Changing side chains on a minibinder for a cyanobacterial PIN domain

The surface this binder covers is built mostly from helices, with loops that expose stretches of backbone, and it mixes hydrophobic side chains with polar and acidic ones. It belongs to a PIN domain-containing protein from Cyanophyceae. The binder, a 94-residue minibinder, meets it mainly through its second helix and fifth strand. All structures and outcomes here are computed by a predictive model rather than measured, and real binding may differ.

Target sequence: MITDKVVIDSSVAIKWFIAQDYSLEANKILDAYQSQEITLIAPDLIYAEIGNIVWKIQRFQGLTNQDAEMIIDLFQQIQLKIFPADELLKDAYQFAVNYQRTVYDSLYLALSIRENCKFITADAKLYNAIYPKIQNIQLIKDWI

Starting binder sequence: MKRILQIDLVIDKKGRHFLIVRLEDDDLKNLRKVARKVLKIFKKYAKKSSIKQESEGVLSAEVDPEKVSKVVYKIMSAAKKNGYRNQFQIILEN

Backbone model:
């Protein structure tokens, strides 16, 4: 069943702004959102995660303050449908215990199950730990 | 009907900032209109000797790091007013 909602995490979202492997696939997701074919959803944790990734890139790879601020601004202009982590916490905790993953990762999993939609990630270790036990998860490289 | 502006900001090992603007548009008249606006912005803010137009829809220039965000937002605004969906990436060459 095809849904119009897709959960994404920071591993996908950063590829929109910093060129990395599978940035072309990530841009297809961005285009689908921009053309209103899908709604992007995520836990509010995604903002902290993106901030930390950009901060690390600036610290170690030479972004100016203005470059980093531009990424943050452009990410904030994307109208993600955001779910508060406190609303997901009990489900996420159960997933973390059951699948031996962090609560951080489990927030995304819990959201995708609750909303009955795909969770697209670029984190192959997460994917391999969860699939096929939870079939909602999909690697970005397999996004059509 | 698919109108995409892609801006790549290439940052080299010396910290020089190069903008590459790629326009995708089936309406060549609209593409040329936006390309002319991009060229005008580059002529005002970029290092003039660095300005290149490799095709009707591909333009590039070196821009002082302090001016880059202004230039990017001006290009995005011009493209958005003409129906483009804007995409932006930084390419780090370290």
């Amino acid at each position: 069943m095809i849904t119009d909602k897709v959960v994404i995490d920071s591993s996908v979202a950063i590829k929109w702004f910093i060129a990395q492997d599978y940035s072309l696939e990530a841009n297809k997701i961005l285009d689908a959102y921009q053309s209103q074919e899908i709604t992007l959803i995520a836990p509010d944790l995604i903002y902290a995660e993106i901030g930390n990734i950009v901060w690390k890139i600036q610290r170690f790879q030479g972004l100016t303050n203005q470059d980093a601020e531009m990424i943050i601004d452009l990410f904030q202009q994307i109208q993600l449908k955001i779910f508060p982590a406190d609303e997901l916490l009990k489900d996420a905790y159960q997933f973390a215990v059951n699948y031996q993953r962090t609560v951080y990762d489990s927030l995304y999993l819990a959201l995708s199950i609750r909303e009955n939609c795909k969770f697209i990630t670029a984190d192959a270790k997460l994917y391999n730990a969860i699939y096929p036990k939870i079939q909602n998860i999909q690697l970005i490289k397999d996004w059509i | 009907m698919k109108r995409i502006l892609q801006i790549d900001l290439v940052i080299d090992k010396k910290g020089r900032h190069f903008l590459i603007v790629r326009l995708e548009d089936d309406d060549l008249k609209n593409l040329r209109k936006v390309a002319r606006k991009v060229l005008k912005i580059f002529k005002k803010y970029a290092k003039k000797s660095s300005i290149k137009q490799e095709s009707e829809g591909v333009l590039s220039a070196e821009v002082d790091p302090e001016k880059v965000s202004k230039v990017v937002y001006k290009i995005m605004s011009a493209a958005k007013k003409n129906g483009y969906r804007n995409q932006f990436q930084i390419i780090l060459e370290n």

At the start, binder I90 in the fifth strand pairs its backbone with target F17 and A19, while its side chain rests on target L63 and I71. Binder V72, Y73 and M76 in the second helix, together with F88, cover target M70 and L74. Binder K2 and R85 form salt bridges with target D31. Each design is compared with the reference, the best design so far, which is initially the starting sequence. Changes always refer to the binder.

The first design, Q6R/H17R, is predicted to bind about as tightly as the reference. In the binder's first strand, R6 forms a salt bridge with target D31. In its second, R17 replaces histidine's hydrogen bond to target D67 with a salt bridge and reaches the backbone of target G62. Binder K2 and R85 lose their bridges to D31, however, so the gains may simply be offset. Neither change is kept.

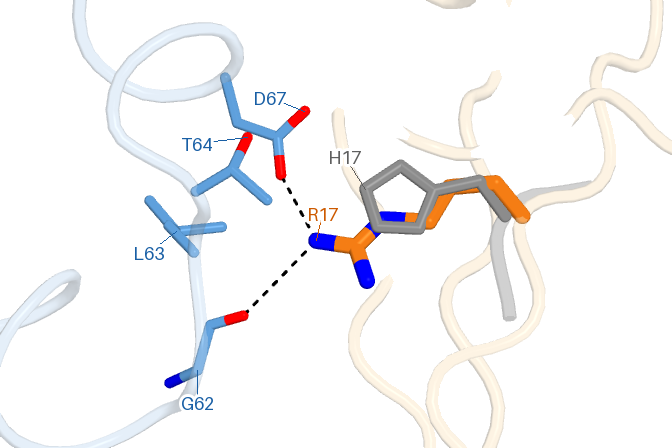
H17R beside target G62, L63, T64 and D67, with the old side chain gray, the new one orange and target residues blue. Each close-up shows one of several predicted models, with close polar atoms joined by dashes; some don't hold up in repeat predictions, and the text doesn't count them.

With S77K/Q89F, the binder is predicted to bind more weakly. Binder position 77, in the second helix, has no lasting contact either way. In the fifth strand, Q89 hydrogen-bonds to target S23 and the backbone of target K15. Phenylalanine cannot make these bonds and lies against target W16 and N27 instead, which may be a poor exchange.

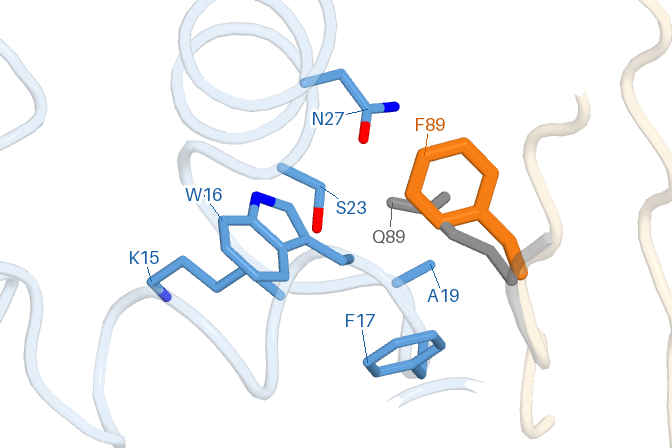
Q89F among target K15, W16, F17, A19, S23 and N27.

V68R/I90R is predicted to bind much more weakly, and the model cannot place it on the target with confidence. Binder V68, in the second helix, only grazes the target, but I90 sits against hydrophobic target L63 and I71. A long, charged arginine plausibly suits that site badly, although either change could be responsible.

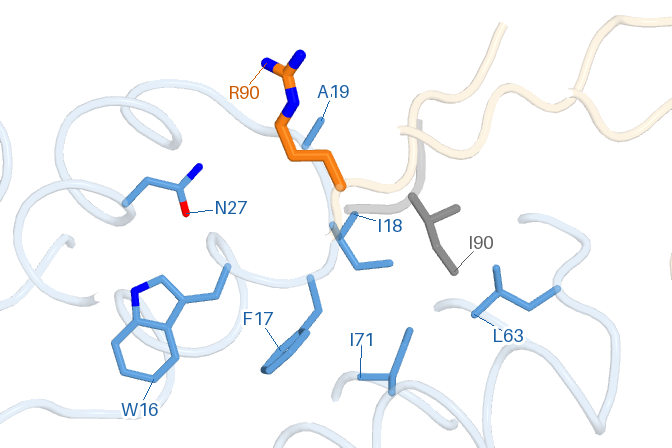
I90R, laid onto the earlier design's pose, with target W16, F17, I18, A19, N27, L63 and I71.

Q89Y/I90L/N94R is expected to bind more weakly. Binder L90 preserves the backbone pairing and hydrophobic packing and adds target I18. Binder Y89 gives up the bonds to target K15 and S23 for one to target N27, and the terminal R94 finds no steady partner. Binder N86 also loses its backbone bond to target Q34, so the cost has several possible sources.

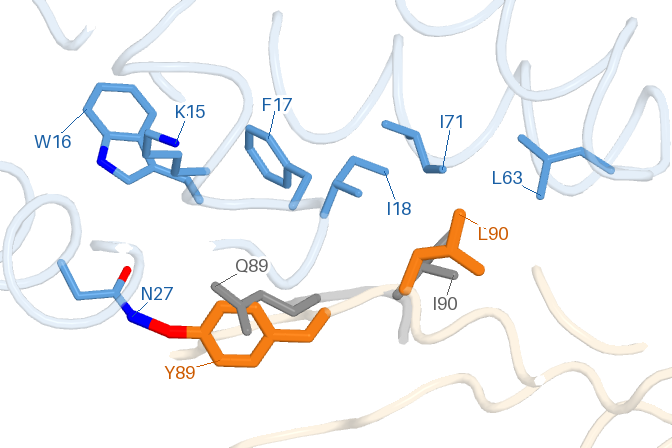
I90L and Q89Y near target K15, W16, F17, I18, N27, L63 and I71.

For I11H/Y73I/Q89Y, predicted binding is far weaker, and no reliable arrangement of the complex emerges. In the reference, binder Y73 lies on target M70 and hydrogen-bonds to target D73, a bond isoleucine cannot make. Binder I11, in the first strand, skims target L63 and D67, and histidine there might also disturb the binder's own packing.

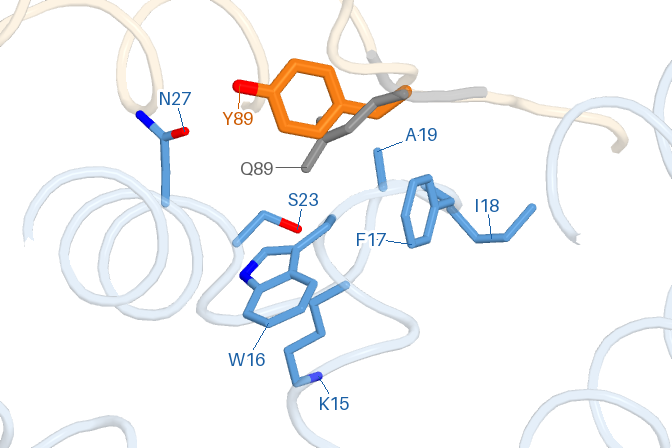
Q89Y with target K15, W16, F17, I18, A19, S23 and N27.

K2R/Y73W/N94R is predicted to bind more weakly. Binder R2 keeps the salt bridge to target D31, and R94 again has no partner. Binder W73 lies against target D73, L74 and Q77 but loses tyrosine's hydrogen bond and its contact with target M70. A larger ring does not necessarily fit better.

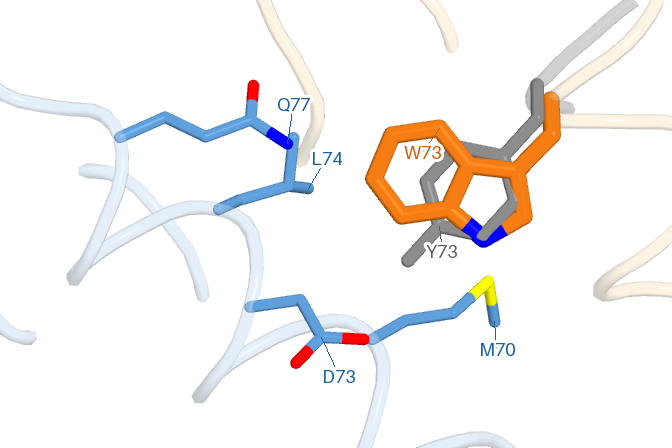
Y73W beside target M70, D73, L74 and Q77.

I11D/Y73F/I90F is expected to bind far more weakly, and its position on the target is uncertain. It puts a charge at hydrophobic binder position 11, removes the hydroxyl that bonds to target D73, and brings a bulky ring to the site by target L63 and I71. Any of these could be costly. The starting sequence is still the reference.

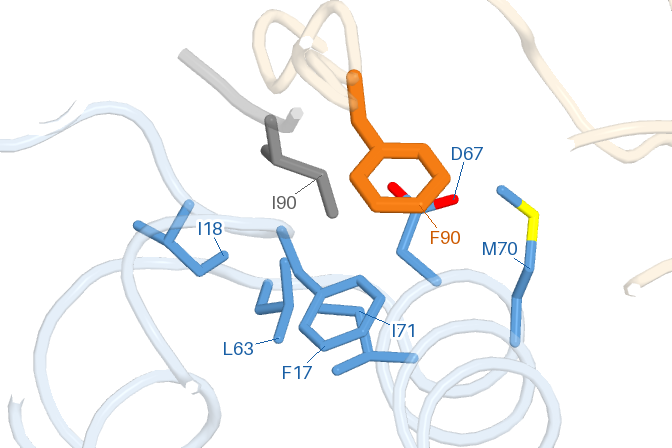
I90F with target F17, I18, L63, D67, M70 and I71.

R85L/N86F is predicted to bind more tightly. At the beginning of the fifth strand, binder L85 gives up the salt bridge to target D31 and lies against D31 and Q34. Binder F86 keeps the backbone bond to target Q34 and adds its ring to target L74. Binder Y73 now reaches L74 too, S69 meets target M70, and K2 switches to target E37. Fuller burial of the hydrophobic patch may outweigh an exposed salt bridge, which must compete with water. Both changes carry forward in the new reference.

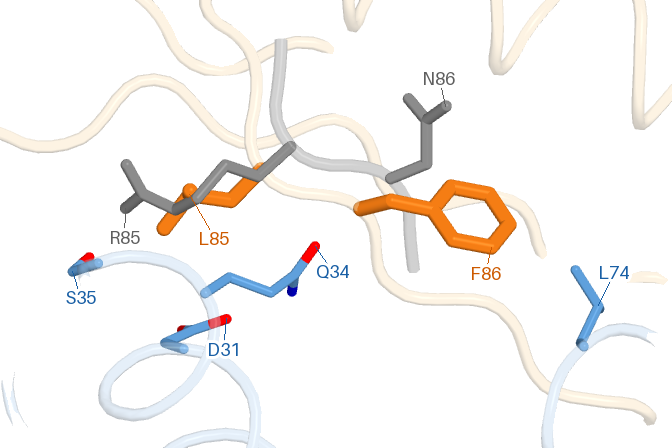
R85L and N86F beside target D31, Q34, S35 and L74.

H17N/E66S/Y73R is predicted to bind much more weakly. Binder N17 no longer bonds to target D67, and S66, in the second helix, only brushes target Q66. Arginine might seem a natural partner for target D73, yet binder R73 makes no lasting contact, and tyrosine's cover over target M70 and L74 is gone.

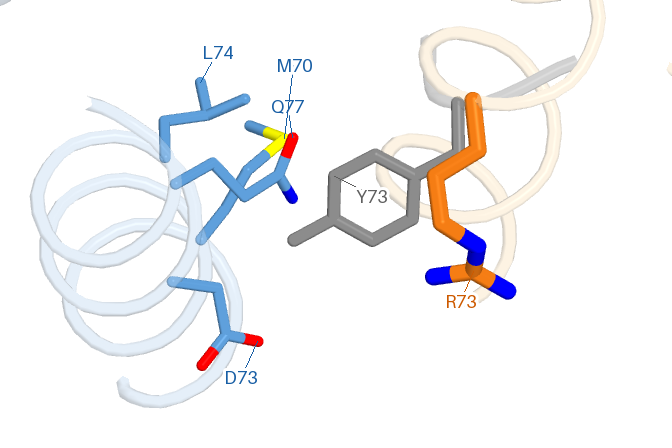
Y73R near target M70, D73, L74 and Q77.

Q6R/E54P leaves predicted binding essentially unchanged. Neither binder position, in the first and third strands, holds a contact with the target before or after. The salt bridge that R6 made earlier does not reappear, showing that a contact can depend on the rest of the design. The reference stays.

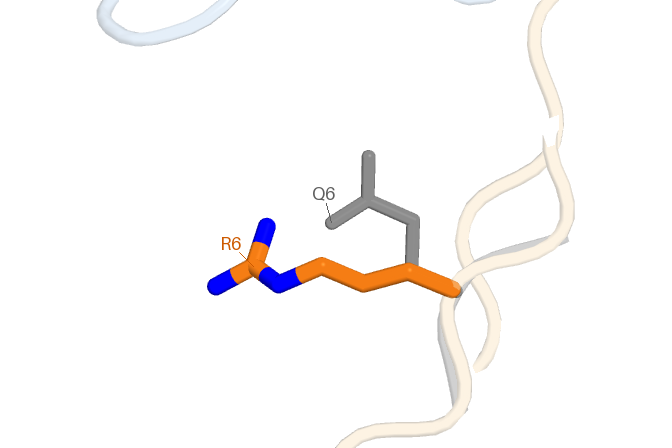
Q6R, with no target residue close enough to be drawn.

With H17F/Y73V/L85N, the binder is expected to bind far more weakly. Phenylalanine at binder position 17 leans on target T64 and cannot bond to target D67. Binder V73 appears too short to reach the target, and F86 leaves target L74. A new hydrogen bond from binder N85 to target S35 evidently does not compensate.

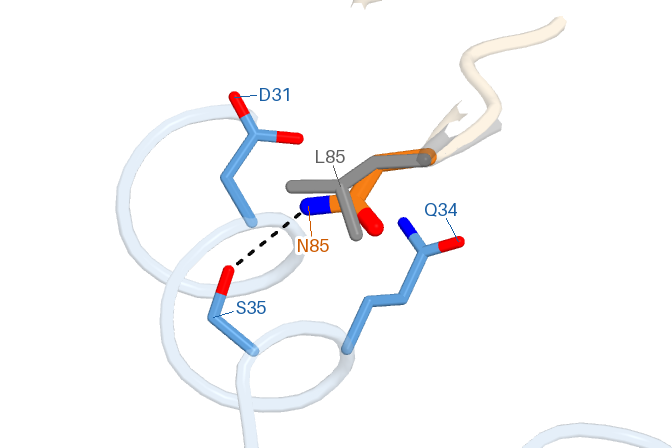
L85N beside target D31, Q34 and S35.

V72T/Q89F is predicted to bind more weakly. Binder T72 still touches target M70, but brings a hydroxyl to a hydrophobic contact. Binder F89 spreads over target W16, A19, S23 and N27, again sacrificing glutamine's hydrogen bonds. Both changes could contribute.

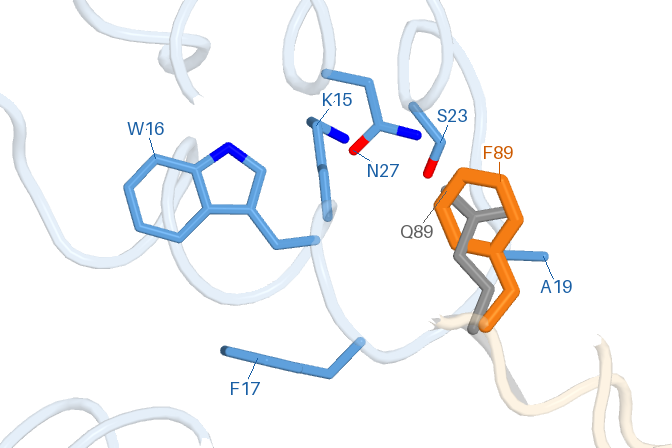
Q89F with target K15, W16, F17, A19, S23 and N27.

For Q87F/Q89Y, predicted binding stays about level. In the fifth strand, binder F87 trades a hydrogen bond to target D31 for packing along target N27, L30 and D31. Binder Y89 loses the bond to target K15 but bonds to target N27 and the backbone of target S23. Rings can therefore be tolerated here, at least in this combination, though the pair is not kept.

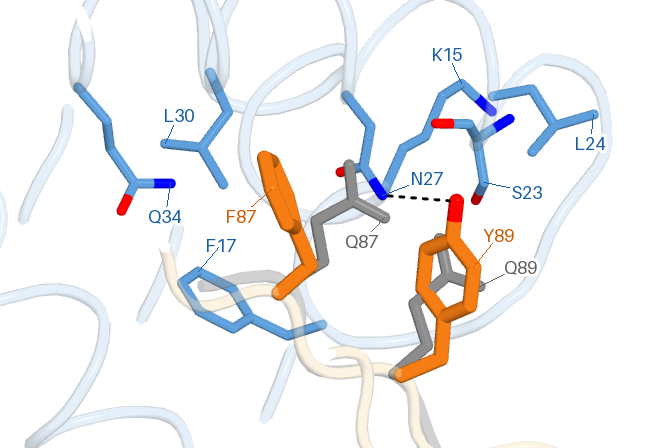
Q89Y and Q87F near target K15, F17, S23, L24, N27, L30 and Q34.

D8T/G57A/V68T is predicted to bind more tightly. Binder position 8 in the first strand and position 57 in a loop have no steady target contact, and T68 only grazes target D67 and M70. Elsewhere, binder H17 settles against target D67 and L92 against target L63, while F86 leaves target L74 and Q89 leaves target A19. The contacts do not readily explain the gain. Threonine favors strands and alanine stiffens a loop relative to glycine, so an effect through the binder's fold is possible. This design becomes the reference, with all three changes.

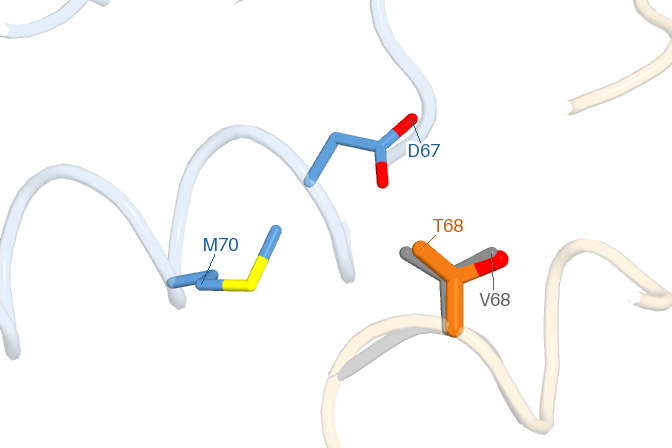
V68T beside target D67 and M70.

V72F/L85Q is expected to bind much more weakly. Binder F72 reaches both target M70 and L74, but Y73 and M76 lose their hold on L74, as though the ring crowds out its neighbors. Binder Q85 also gives up leucine's packing and scarcely meets target Q34.

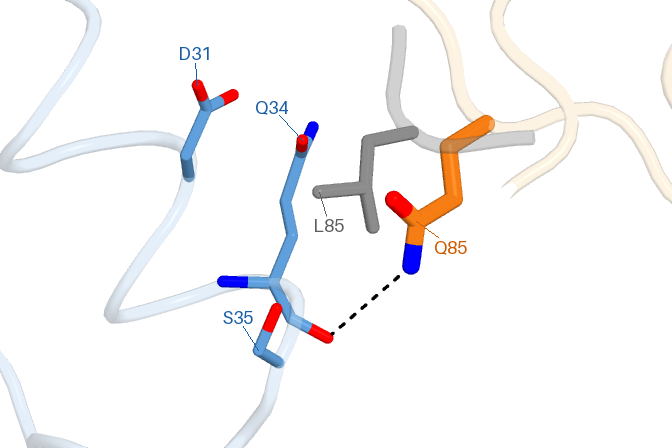
L85Q near target D31, Q34 and S35.

L9F/V72L is also predicted to bind far more weakly. Each larger side chain gains contact, binder F9 in the first strand with target D67 and M70, and L72 with target L74. Meanwhile binder Y73 and F88 lose M70, and H17 no longer lies against D67. Added bulk again seems to displace existing packing.

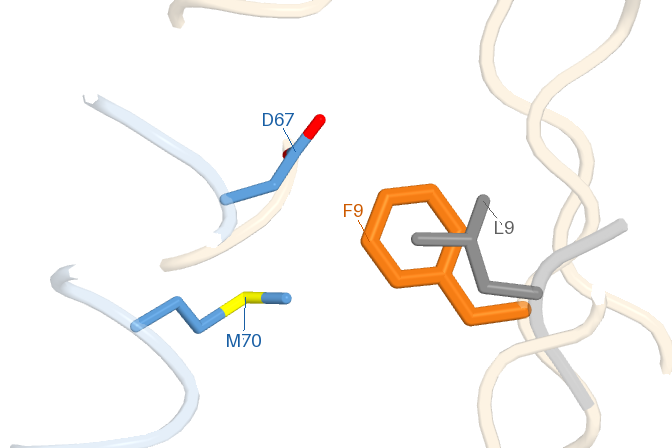
L9F beside target D67 and M70.

With L85Y/Q87R/I90L, predicted binding is much weaker. Binder Y85 bonds to the backbone of target Q34, but F86 loses its own bond to that residue. Binder R87 gains a salt bridge to target D31, and L90 keeps the backbone pairing while exchanging target I71 for I18. Binder Y73 also leaves target L74, so the new polar contacts may come at the expense of the wider fit.

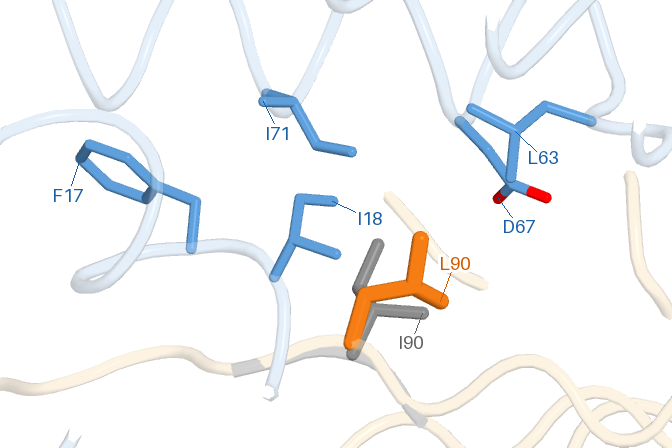
I90L with target F17, I18, L63, D67 and I71.

Y73L/K80I/Q89K is predicted to bind more weakly. Binder K89 retains the bond to target K15 and adds one to target N27, while I80 loses lysine's faint contact with target Q77 from the second helix. Binder L73 only skims the target, so the loss of tyrosine's packing and hydrogen bond is a likely cause.

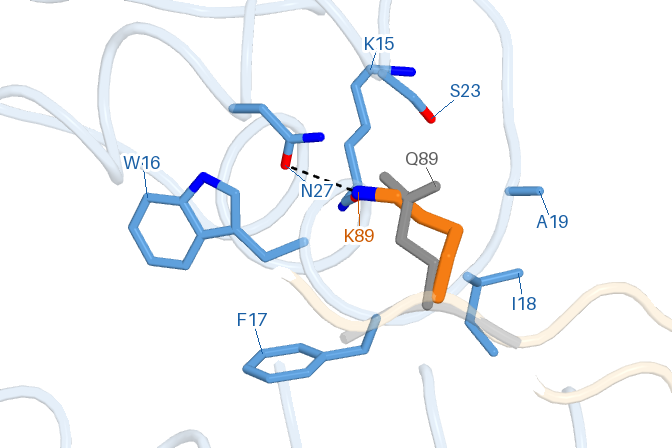
Q89K among target K15, W16, F17, I18, A19, S23 and N27.

T8N/L85R is expected to bind more weakly. Binder position 8 still makes no steady contact. Restoring R85 brings back the salt bridges from it and binder K2 to target D31, but K2 leaves target E37, Q87 loses its bond to D31 and Y73 leaves target L74. This fits a preference for leucine at position 85, although an indirect effect of T8N cannot be excluded.

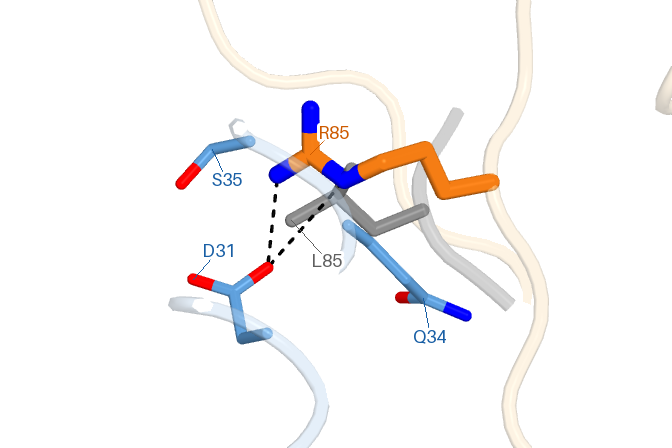
L85R beside target D31, Q34 and S35.

The best design overall carries D8T/G57A/V68T/R85L/N86F. It is predicted to bind much more tightly than the start, and the model is confident about its interface.

Final binder sequence: MKRILQITLVIDKKGRHFLIVRLEDDDLKNLRKVARKVLKIFKKYAKKSSIKQESEAVLSAEVDPEKTSKVVYKIMSAAKKNGYLFQFQIILEN

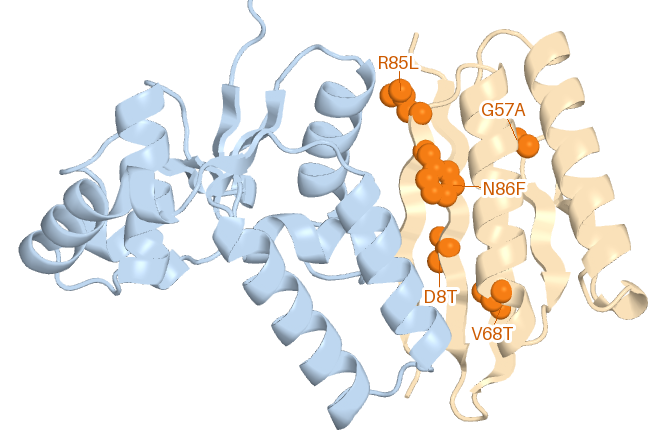
The whole final complex, with the target pale blue, the binder pale orange and side chains that differ from the start as orange spheres.

For this target, the predictions favor a strand that pairs with the backbone of target F17 and A19. They favor isoleucine at binder position 90 against target L63 and I71, with L92 beside it on target Q61 and L63. Over target M70 and L74, they favor a close fit from binder S69, a compact hydrophobic V72, Y73, M76 and F88. Tyrosine at position 73 both packs and bonds to target D73, and every design that replaces it is predicted to bind more weakly, though always alongside other changes.

Around that center, the predictions favor binder L85 and F86 as a pair near target Q34, and a hydrogen-bond donor such as histidine or arginine at binder position 17 facing target D67. Binder Q87 and Q89 supply bonds to target D31 and the backbone of target K15, and K2 pairs with target E37. Binder T8, A57 and T68 are favored as a group, for reasons that remain unclear. The predictions argue against extra bulk at binder positions 9 and 72, charge or a large ring at position 90, and salt bridges to target D31 gained at the cost of existing packing.